Recognition of a DUF4864 protein by a helical minibinder

The surface that the binder covered combined helices, strands and loops, with aliphatic and aromatic side chains lying among several arginines. It belonged to the target, a DUF4864 domain-containing protein from Alphaproteobacteria. Binding was never measured; all structures and outcomes described here were computed.

Target sequence: MFRKLVLTVLLFLAPIAAQAETPDAADGLAFQRIIAAQIEAFRADDGPLAYSYAAPVIQRIFPSPETFMDMVKRGYRPLYRPQSFRFGESGPDDAGRPSQRVIVVGPDGMTYEALYSFERQPDGNWKINGCRLLLASGLDA

Starting binder, 79 residues: MKKLKELLEKLKKSKNPAGKKLYKKLVKLLKSGNSPEEFAQKMFNIFVEYLSEMGPDEDDEKIAEKLRDAFHEVMDDDD

The predicted pose of the binder on its target:
């Protein structure tokens, strides 16, 4: 009797495969590769390449590679010229967006935590749609 | 913050419901007692949400320009 009820419940759970939009390990690797590629583009001062990783919403605010790079140089110096970086945890941010944490040592020798958020594009690729940068000494658990 | 005040004046006059919603969020953020760095980061995230919810519009382009100016003003600490 109980065996038949268990099988019926399991069959109804199978159609929830539409939750396949949940980020997986392959998505986390893609985030890490995008972040590393953008940092390399900053090091090369390749504004167009660095800009290409930004989602359309960022590009509306900064409508050219030049205006985008100026923002990065002014407001995100530890990511523009990191001494080193390593990847931390991935997971949703406060708005539920897929995110990747990065621990960065800036040119000042201070440690920062960056939280990159991502937006899936219509073609299935990911673009960066936000970045928060915090000095690690001010960071809570 | 001259550029931030110009942005707020434009949003206050907006007849677009999304622009009025953005205005209310920014006023609430100003009252929250954030450090300048925290304010700039939160302001940027609020704008990303705003622009993600709206289609292209002439008023949105002008708002985006004023946002860029206000963001640079807040983040400028070269002194």
């Amino acid at each position: 009797m109980f065996r038949k009820l268990v099988l019926t419940v399991l069959l109804f759970l199978a159609p929830i495969a539409a939750q396949a939009e949940t980020p997986d390990a392959a998505d986390g690797l893609a985030f890490q590769r995008i972040i590393a590629a953008q940092i390399e583009a900053f090091r090369a001062d390749d504004g167009p390449l660095a800009y290409s990783y930004a989602a359309p919403v960022i590009q509306r605010i900064f409508p050219s590679p030049e205006t985008f790079m100026d923002m990065v140089k002014r407001g995100y110096r530890p990511l523009y010229r990191p001494q080193s970086f390593r990847f931390g945890e991935s997971g949703p941010d406060d708005a539920g967006r897929p995110s990747q944490r990065v621990i960065v040592v800036g040119p000042d020798g201070m440690t920062y935590e960056a939280l990159y958020s991502f937006e899936r594009q219509p073609d299935g690729n990911w673009k960066i749609n936000g970045c928060r940068l915090l000095l690690a000494s001010g960071l809570d658990a | 913050m001259k550029k931030l005040k110009e942005l707020l004046e434009k949003l206050k006059k907006s007849k677009n419901p999304a622009g009025k919603k953005l205005y209310k969020k920014l006023v609430k953020l100003l009252k929250s007692g954030n450090s300048p760095e925290e304010f700039a980061q939160k302001m940027f995230n609020i704008f990303v949400e705003y622009l993600s919810e709206m289609g292209p519009d002439e008023d949105d382009e002008k708002i985006a320009e004023k946002l860029r100016d206000a963001f640079h003003e807040v983040m400028d600490d070269d002194d």

Every mutation was made in the binder, and each variant was compared with the baseline, the best design up to that point. The starting baseline had no reliable position on the target, so its contacts could not be assigned.

The first variant had tryptophan in place of Phe44, in helix 3, and tyrosine in place of Met75, in helix 4. According to the prediction, the pair made the binder worse at holding the target. Both side chains were bulkier, but without a dependable structure neither could be blamed.

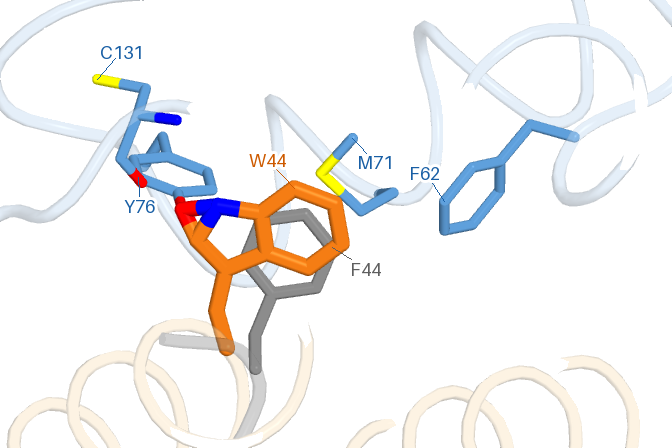
Tryptophan in place of Phe44 near target Phe62, Met71 and Tyr76, with the old side chain gray, the new one orange and target residues blue. Only one of the repeated predictions is pictured each time, with dashes for its possible hydrogen bonds; some don't hold up in repeat predictions, and the text doesn't count them.

Glutamate in place of Asp77 lengthened an acidic side chain in helix 4. The swap was predicted to leave an about equally good binder. The charge was conserved, and the binder's position remained uncertain.

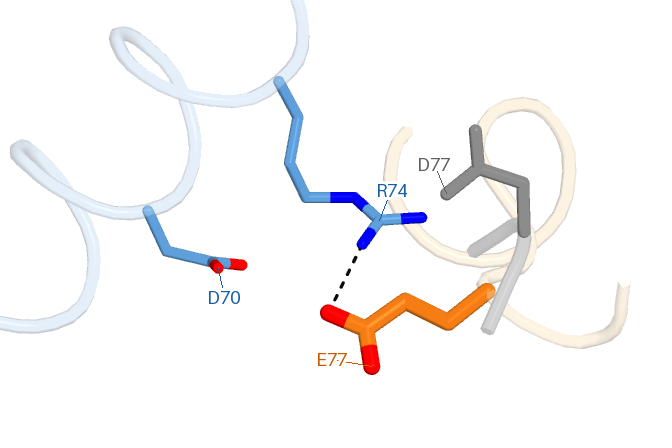
Glutamate in place of Asp77, with target Asp70 and Arg74.

Another variant combined glutamate in place of Phe44 with phenylalanine in place of Met75. Its modelled hold on the target was essentially unchanged. Because it too lacked a reliable placement, the result said little about what either position would tolerate in a formed interface.

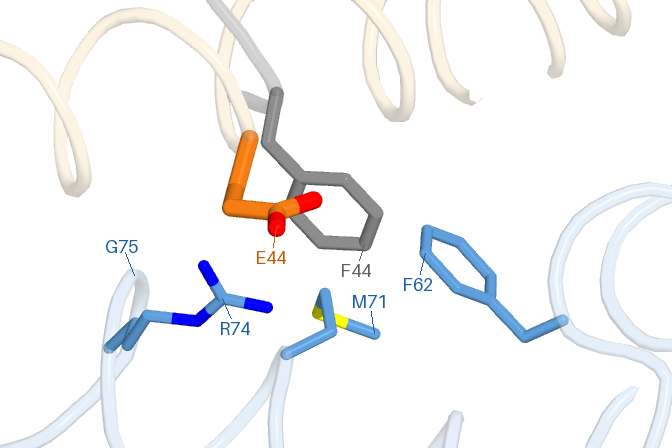
Glutamate in place of Phe44, with target Phe62, Met71, Arg74 and Gly75.

Serine in place of Glu49 removed a negative charge from helix 3. The computed complex stayed much as before, and the serine found no consistent partner on the target.

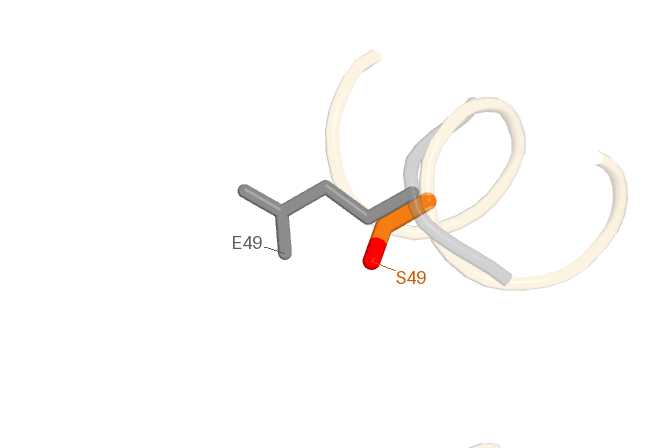
Serine in place of Glu49, with no target residue near enough to draw.

Histidine in place of Gln41, also in helix 3, exchanged an amide for an imidazole ring. Recognition was expected to continue about unaltered. The binder still had no settled position, and the starting design remained the baseline.

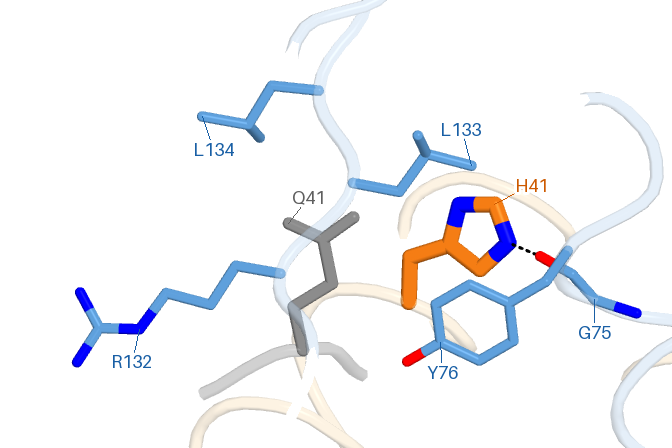
Histidine in place of Gln41, with target Gly75, Tyr76 and Leu133.

Leucine in place of Ser52, in helix 3, was evaluated with lysine in place of His72, in helix 4. The predicted effect on binding was favorable, and both were carried forward. The binder now had a defined position, with Leu52 against target Val57 and Lys72 against target Arg74. A hydrophobic contact seemed a likelier benefit than the meeting of positive charges, although the mutations were never separated.

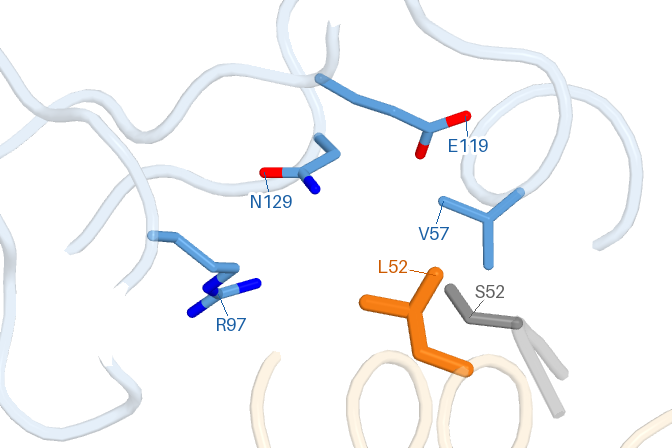
Leucine in place of Ser52, with target Val57, Arg97, Glu119 and Asn129.

Isoleucine in place of Met75 altered a residue that rested against target Arg74. By the prediction, the binder became no better or worse at holding the target, and methionine stayed. Isoleucine kept that contact, while binder Val48 reached target Ile58. Either aliphatic side chain could apparently lie along the arginine's hydrocarbon stem.

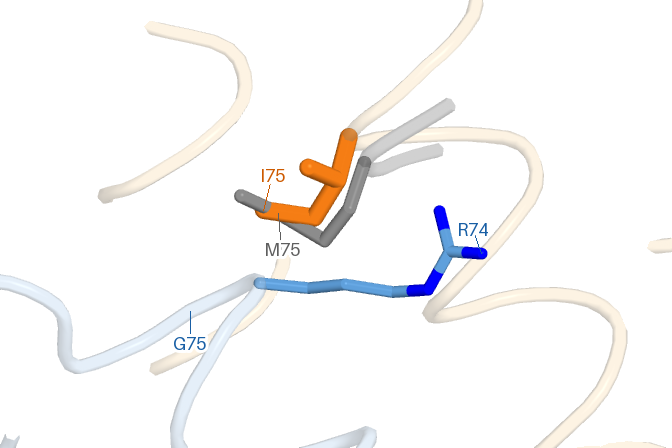
Isoleucine in place of Met75, with target Arg74 and Gly75.

Histidine in place of Gln41 was then tried on this baseline, where the glutamine hydrogen-bonded to the backbone of target Gly75 and touched Tyr76. The swap left a far stronger predicted binder and was adopted. His41 bonded to the backbones of both Gly75 and Leu133 and lay against those residues and Tyr76. Binder Glu37 gained contacts with target Gly75 and Arg77, and binder Phe44 with target Met71, though binder Phe47 and Arg68 lost contacts around target Ile61. The flat ring, with a nitrogen on either side, probably suited a site that called for both packing and backbone bonding. Its earlier lack of effect suggested that it helped only once the binder was seated.

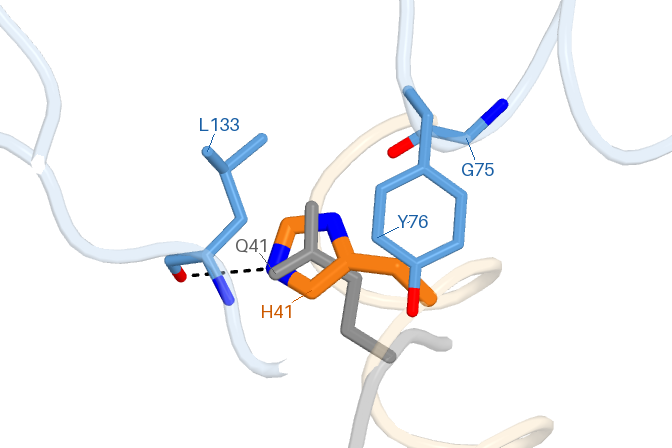
Histidine in place of Gln41, with target Gly75, Tyr76 and Leu133.

Tyrosine in place of Met75 changed a residue that lay against target Arg74 and bonded to it through its own backbone. In this variant the modelled hold was far weaker, and the baseline stood. Tyrosine touched target Arg74 and Gly75, but the hydrogen bond disappeared and the binder shifted. Binder Glu37 lost its contacts and His41 no longer rested on Gly75, as though the large ring had levered that end of the interface out of place.

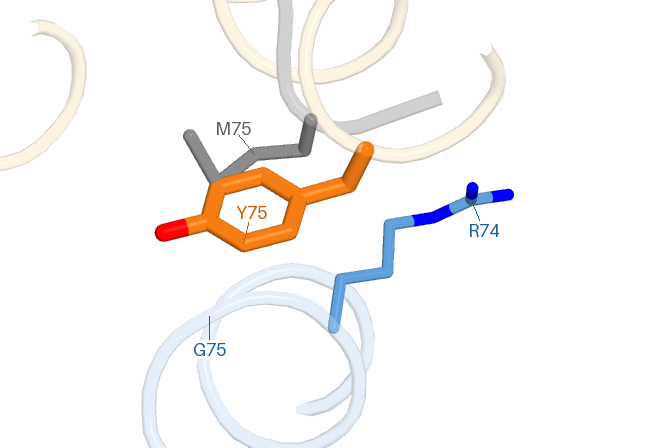
Tyrosine in place of Met75, with target Arg74 and Gly75.

Valine in place of Leu51 came together with arginine in place of Phe71. The leucine, in helix 3, had touched target Val57 and Ile61, and the phenylalanine, in helix 4, target Phe62 and Met71. Owing to the pair, the computed complex weakened greatly, and the binder lost its defined position. Shortening one hydrophobic side chain and charging another plausibly undid the nonpolar packing, but their shares could not be told apart.

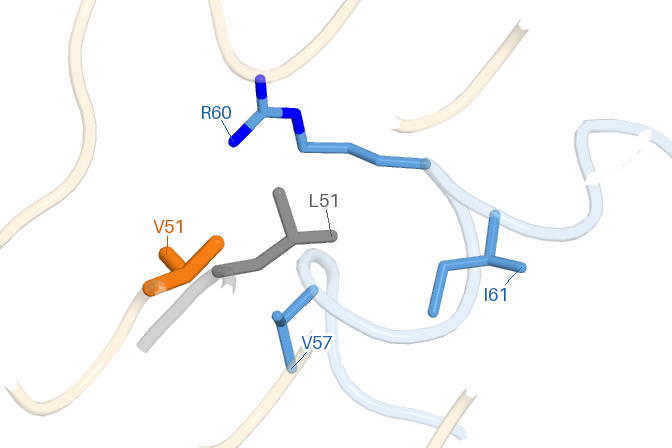
Valine in place of Leu51, with target Val57, Arg60 and Ile61.

Alanine in place of Phe44 removed a ring that sat among target Ile58, Phe62, Met71 and Tyr76. Recognition was predicted to deteriorate sharply. The binder moved, Ala44 touched only target Gly75 and Tyr76, and binder Glu37 lost its partners. New contacts elsewhere did not compensate, probably because a methyl group could not fill the hydrophobic site that the ring had occupied.

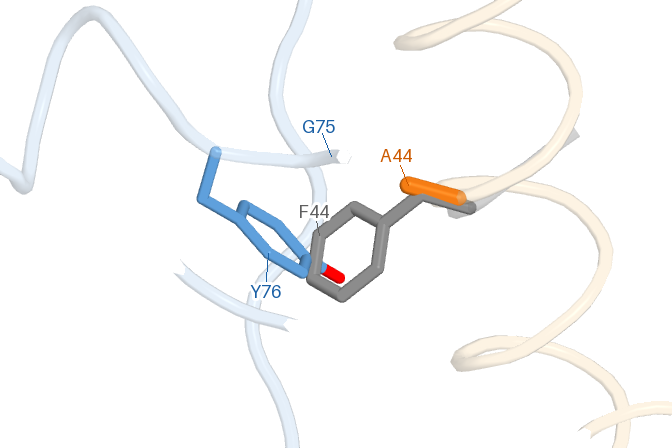
Alanine in place of Phe44, with target Gly75 and Tyr76.

Glutamine in place of Glu38 neutralized a helix 3 residue with no lasting target contact. The computed verdict on binding was favorable, and the variant became the baseline. Gln38 lay against Ala141, the target's final residue, and binder Phe47 regained target Ile61. Removing a negative charge may have eased the approach to target Asp140 and the chain's end.

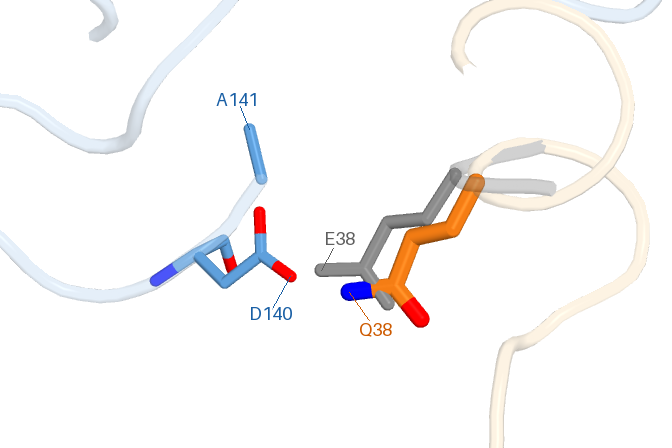
Glutamine in place of Glu38, with target Asp140 and Ala141.

Leucine in place of Phe47, which touched target Ile61, was paired with aspartate in place of Glu49, which had no regular partner. According to the prediction, the binder held the target about as well as before, and neither was kept. Leu47 preserved the Ile61 contact, and Asp49 formed salt bridges with target Arg97 and Arg132. Binder Leu51 and Arg68, however, lost their packing against target Arg60, so gains and losses may have cancelled.

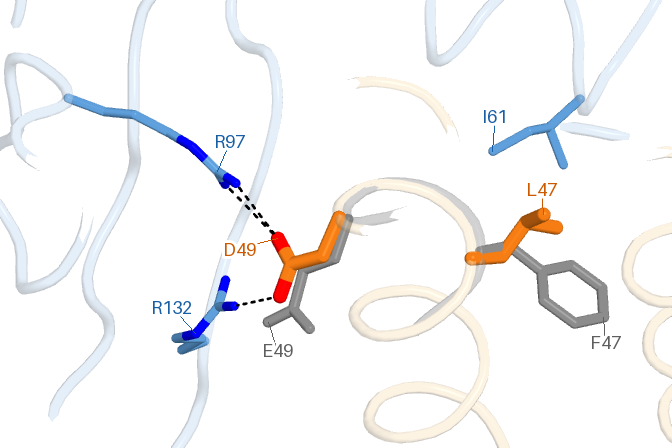
Leucine in place of Phe47 and aspartate in place of Glu49, with target Ile61, Arg97 and Arg132.

Tyrosine in place of Met75 was revisited, the methionine now touching target Asp70, Met71 and Arg74. The swap left a weaker predicted binder. Tyrosine kept Met71, Arg74 and the backbone hydrogen bond but lost Asp70, and binder Phe71 traded target Met71 for Ile61. A rigid ring again seemed to fit this site less well than a flexible chain.

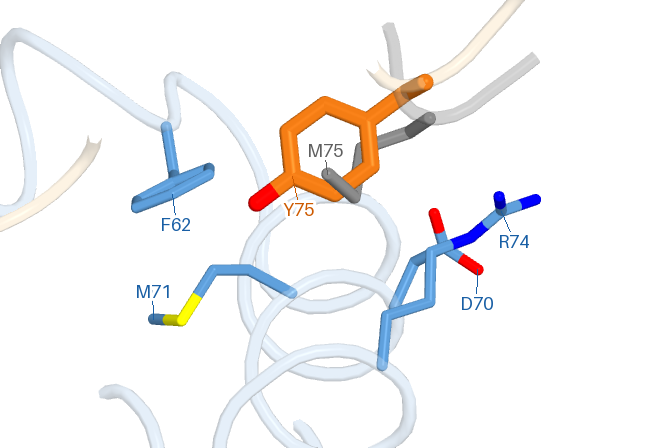
Tyrosine in place of Met75, with target Phe62, Asp70, Met71 and Arg74.

Isoleucine in place of Leu51 was combined with serine in place of Asp57. The leucine had touched target Val57, Arg60 and Ile61, while the aspartate, in a loop, had no stable contact. The variant's modelled hold was weaker. Both Ile51 and binder Arg68 lost their packing against target Arg60, and Ser57 found no partner. Branching nearer the backbone may have shortened the reach of position 51, though the loop mutation could equally have contributed.

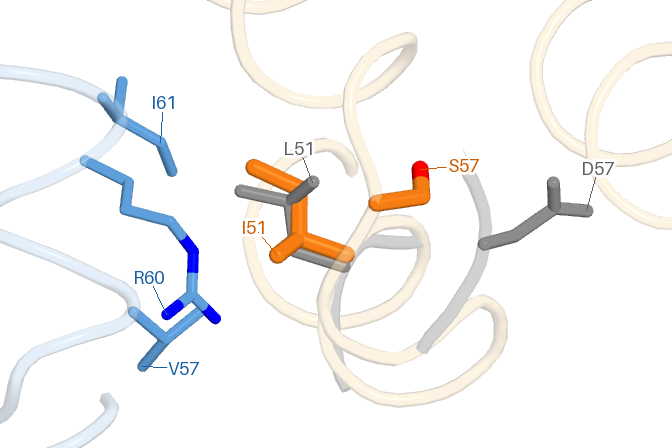
Isoleucine in place of Leu51 and serine in place of Asp57, with target Val57, Arg60 and Ile61.

Aspartate in place of Asn16 was also tried with serine in place of Asp57, both being loop residues without persistent target contacts. The computed complex weakened greatly. Neither new residue engaged the target, yet binder Asn45 lost its hydrogen bonds to target Tyr76 and Cys131, and binder Phe44 exchanged target Met71 for Ile61. The contacts did not explain how the loops had this effect.

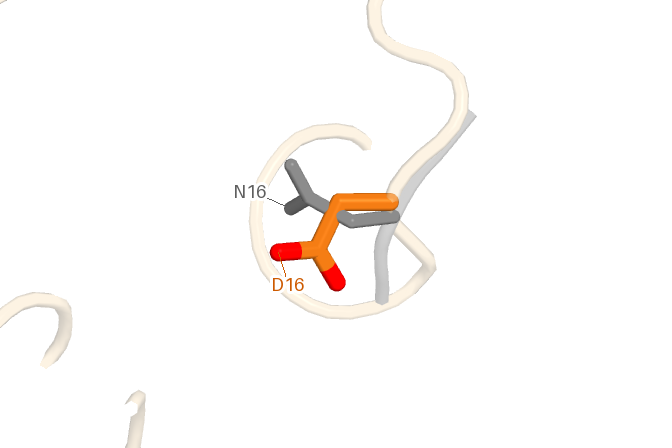
Aspartate in place of Asn16, with no target residue within drawing range.

Tyrosine in place of Gln38 altered the residue lying against target Ala141. Recognition was expected to deteriorate severely. Tyr38 made no steady contact, and the ring may have been ill suited to the target's polar tail, although the lost Ala141 contact hardly accounted for so large a fall.

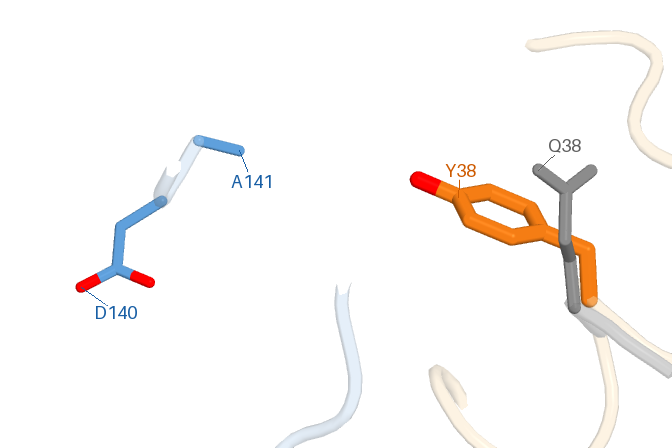
Tyrosine in place of Gln38, with target Asp140 and Ala141.

The best design overall thus carried Gln38, His41, Leu52 and Lys72. Its interface was modelled with confidence, and its predicted binding was far better than that of the starting design.

Final binder: MKKLKELLEKLKKSKNPAGKKLYKKLVKLLKSGNSPEQFAHKMFNIFVEYLLEMGPDEDDEKIAEKLRDAFKEVMDDDD

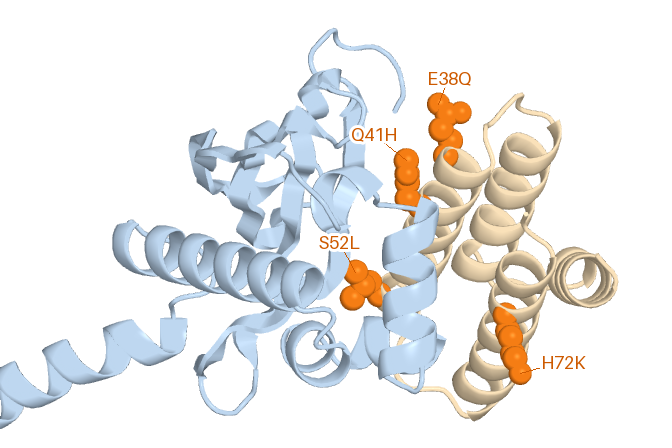
The whole final complex, with the target pale blue, the binder pale orange and the mutated side chains as orange spheres.

The predictions favored a hydrophobic center supplied by binder helices 3 and 4. Phe44 needed its bulk among target Ile58, Phe62, Met71 and Tyr76. Leu51 and Leu52 covered target Val57, and Phe71 covered target Phe62 and Met71, although these were varied only in paired mutations. Position 75 suited an aliphatic side chain beside target Arg74.

Around that center, the predictions favored polar groups that met the target's backbone: above all histidine at 41, between Gly75 and Leu133, accompanied by binder Glu37 and Asn45. Neutral glutamine was preferred at 38. Binder Lys42, Glu61 and Asp78 formed salt bridges with target Asp140, Arg60 and Arg74, respectively, but were untested, and a variant with added bridges brought no net gain. The changes to avoid were alanine at 44 and tyrosine at 38 or 75. Caution also applied to valine or isoleucine at 51, arginine at 71 and the loop mutations at 16 and 57, all of which appeared only in pairs predicted to bind less well.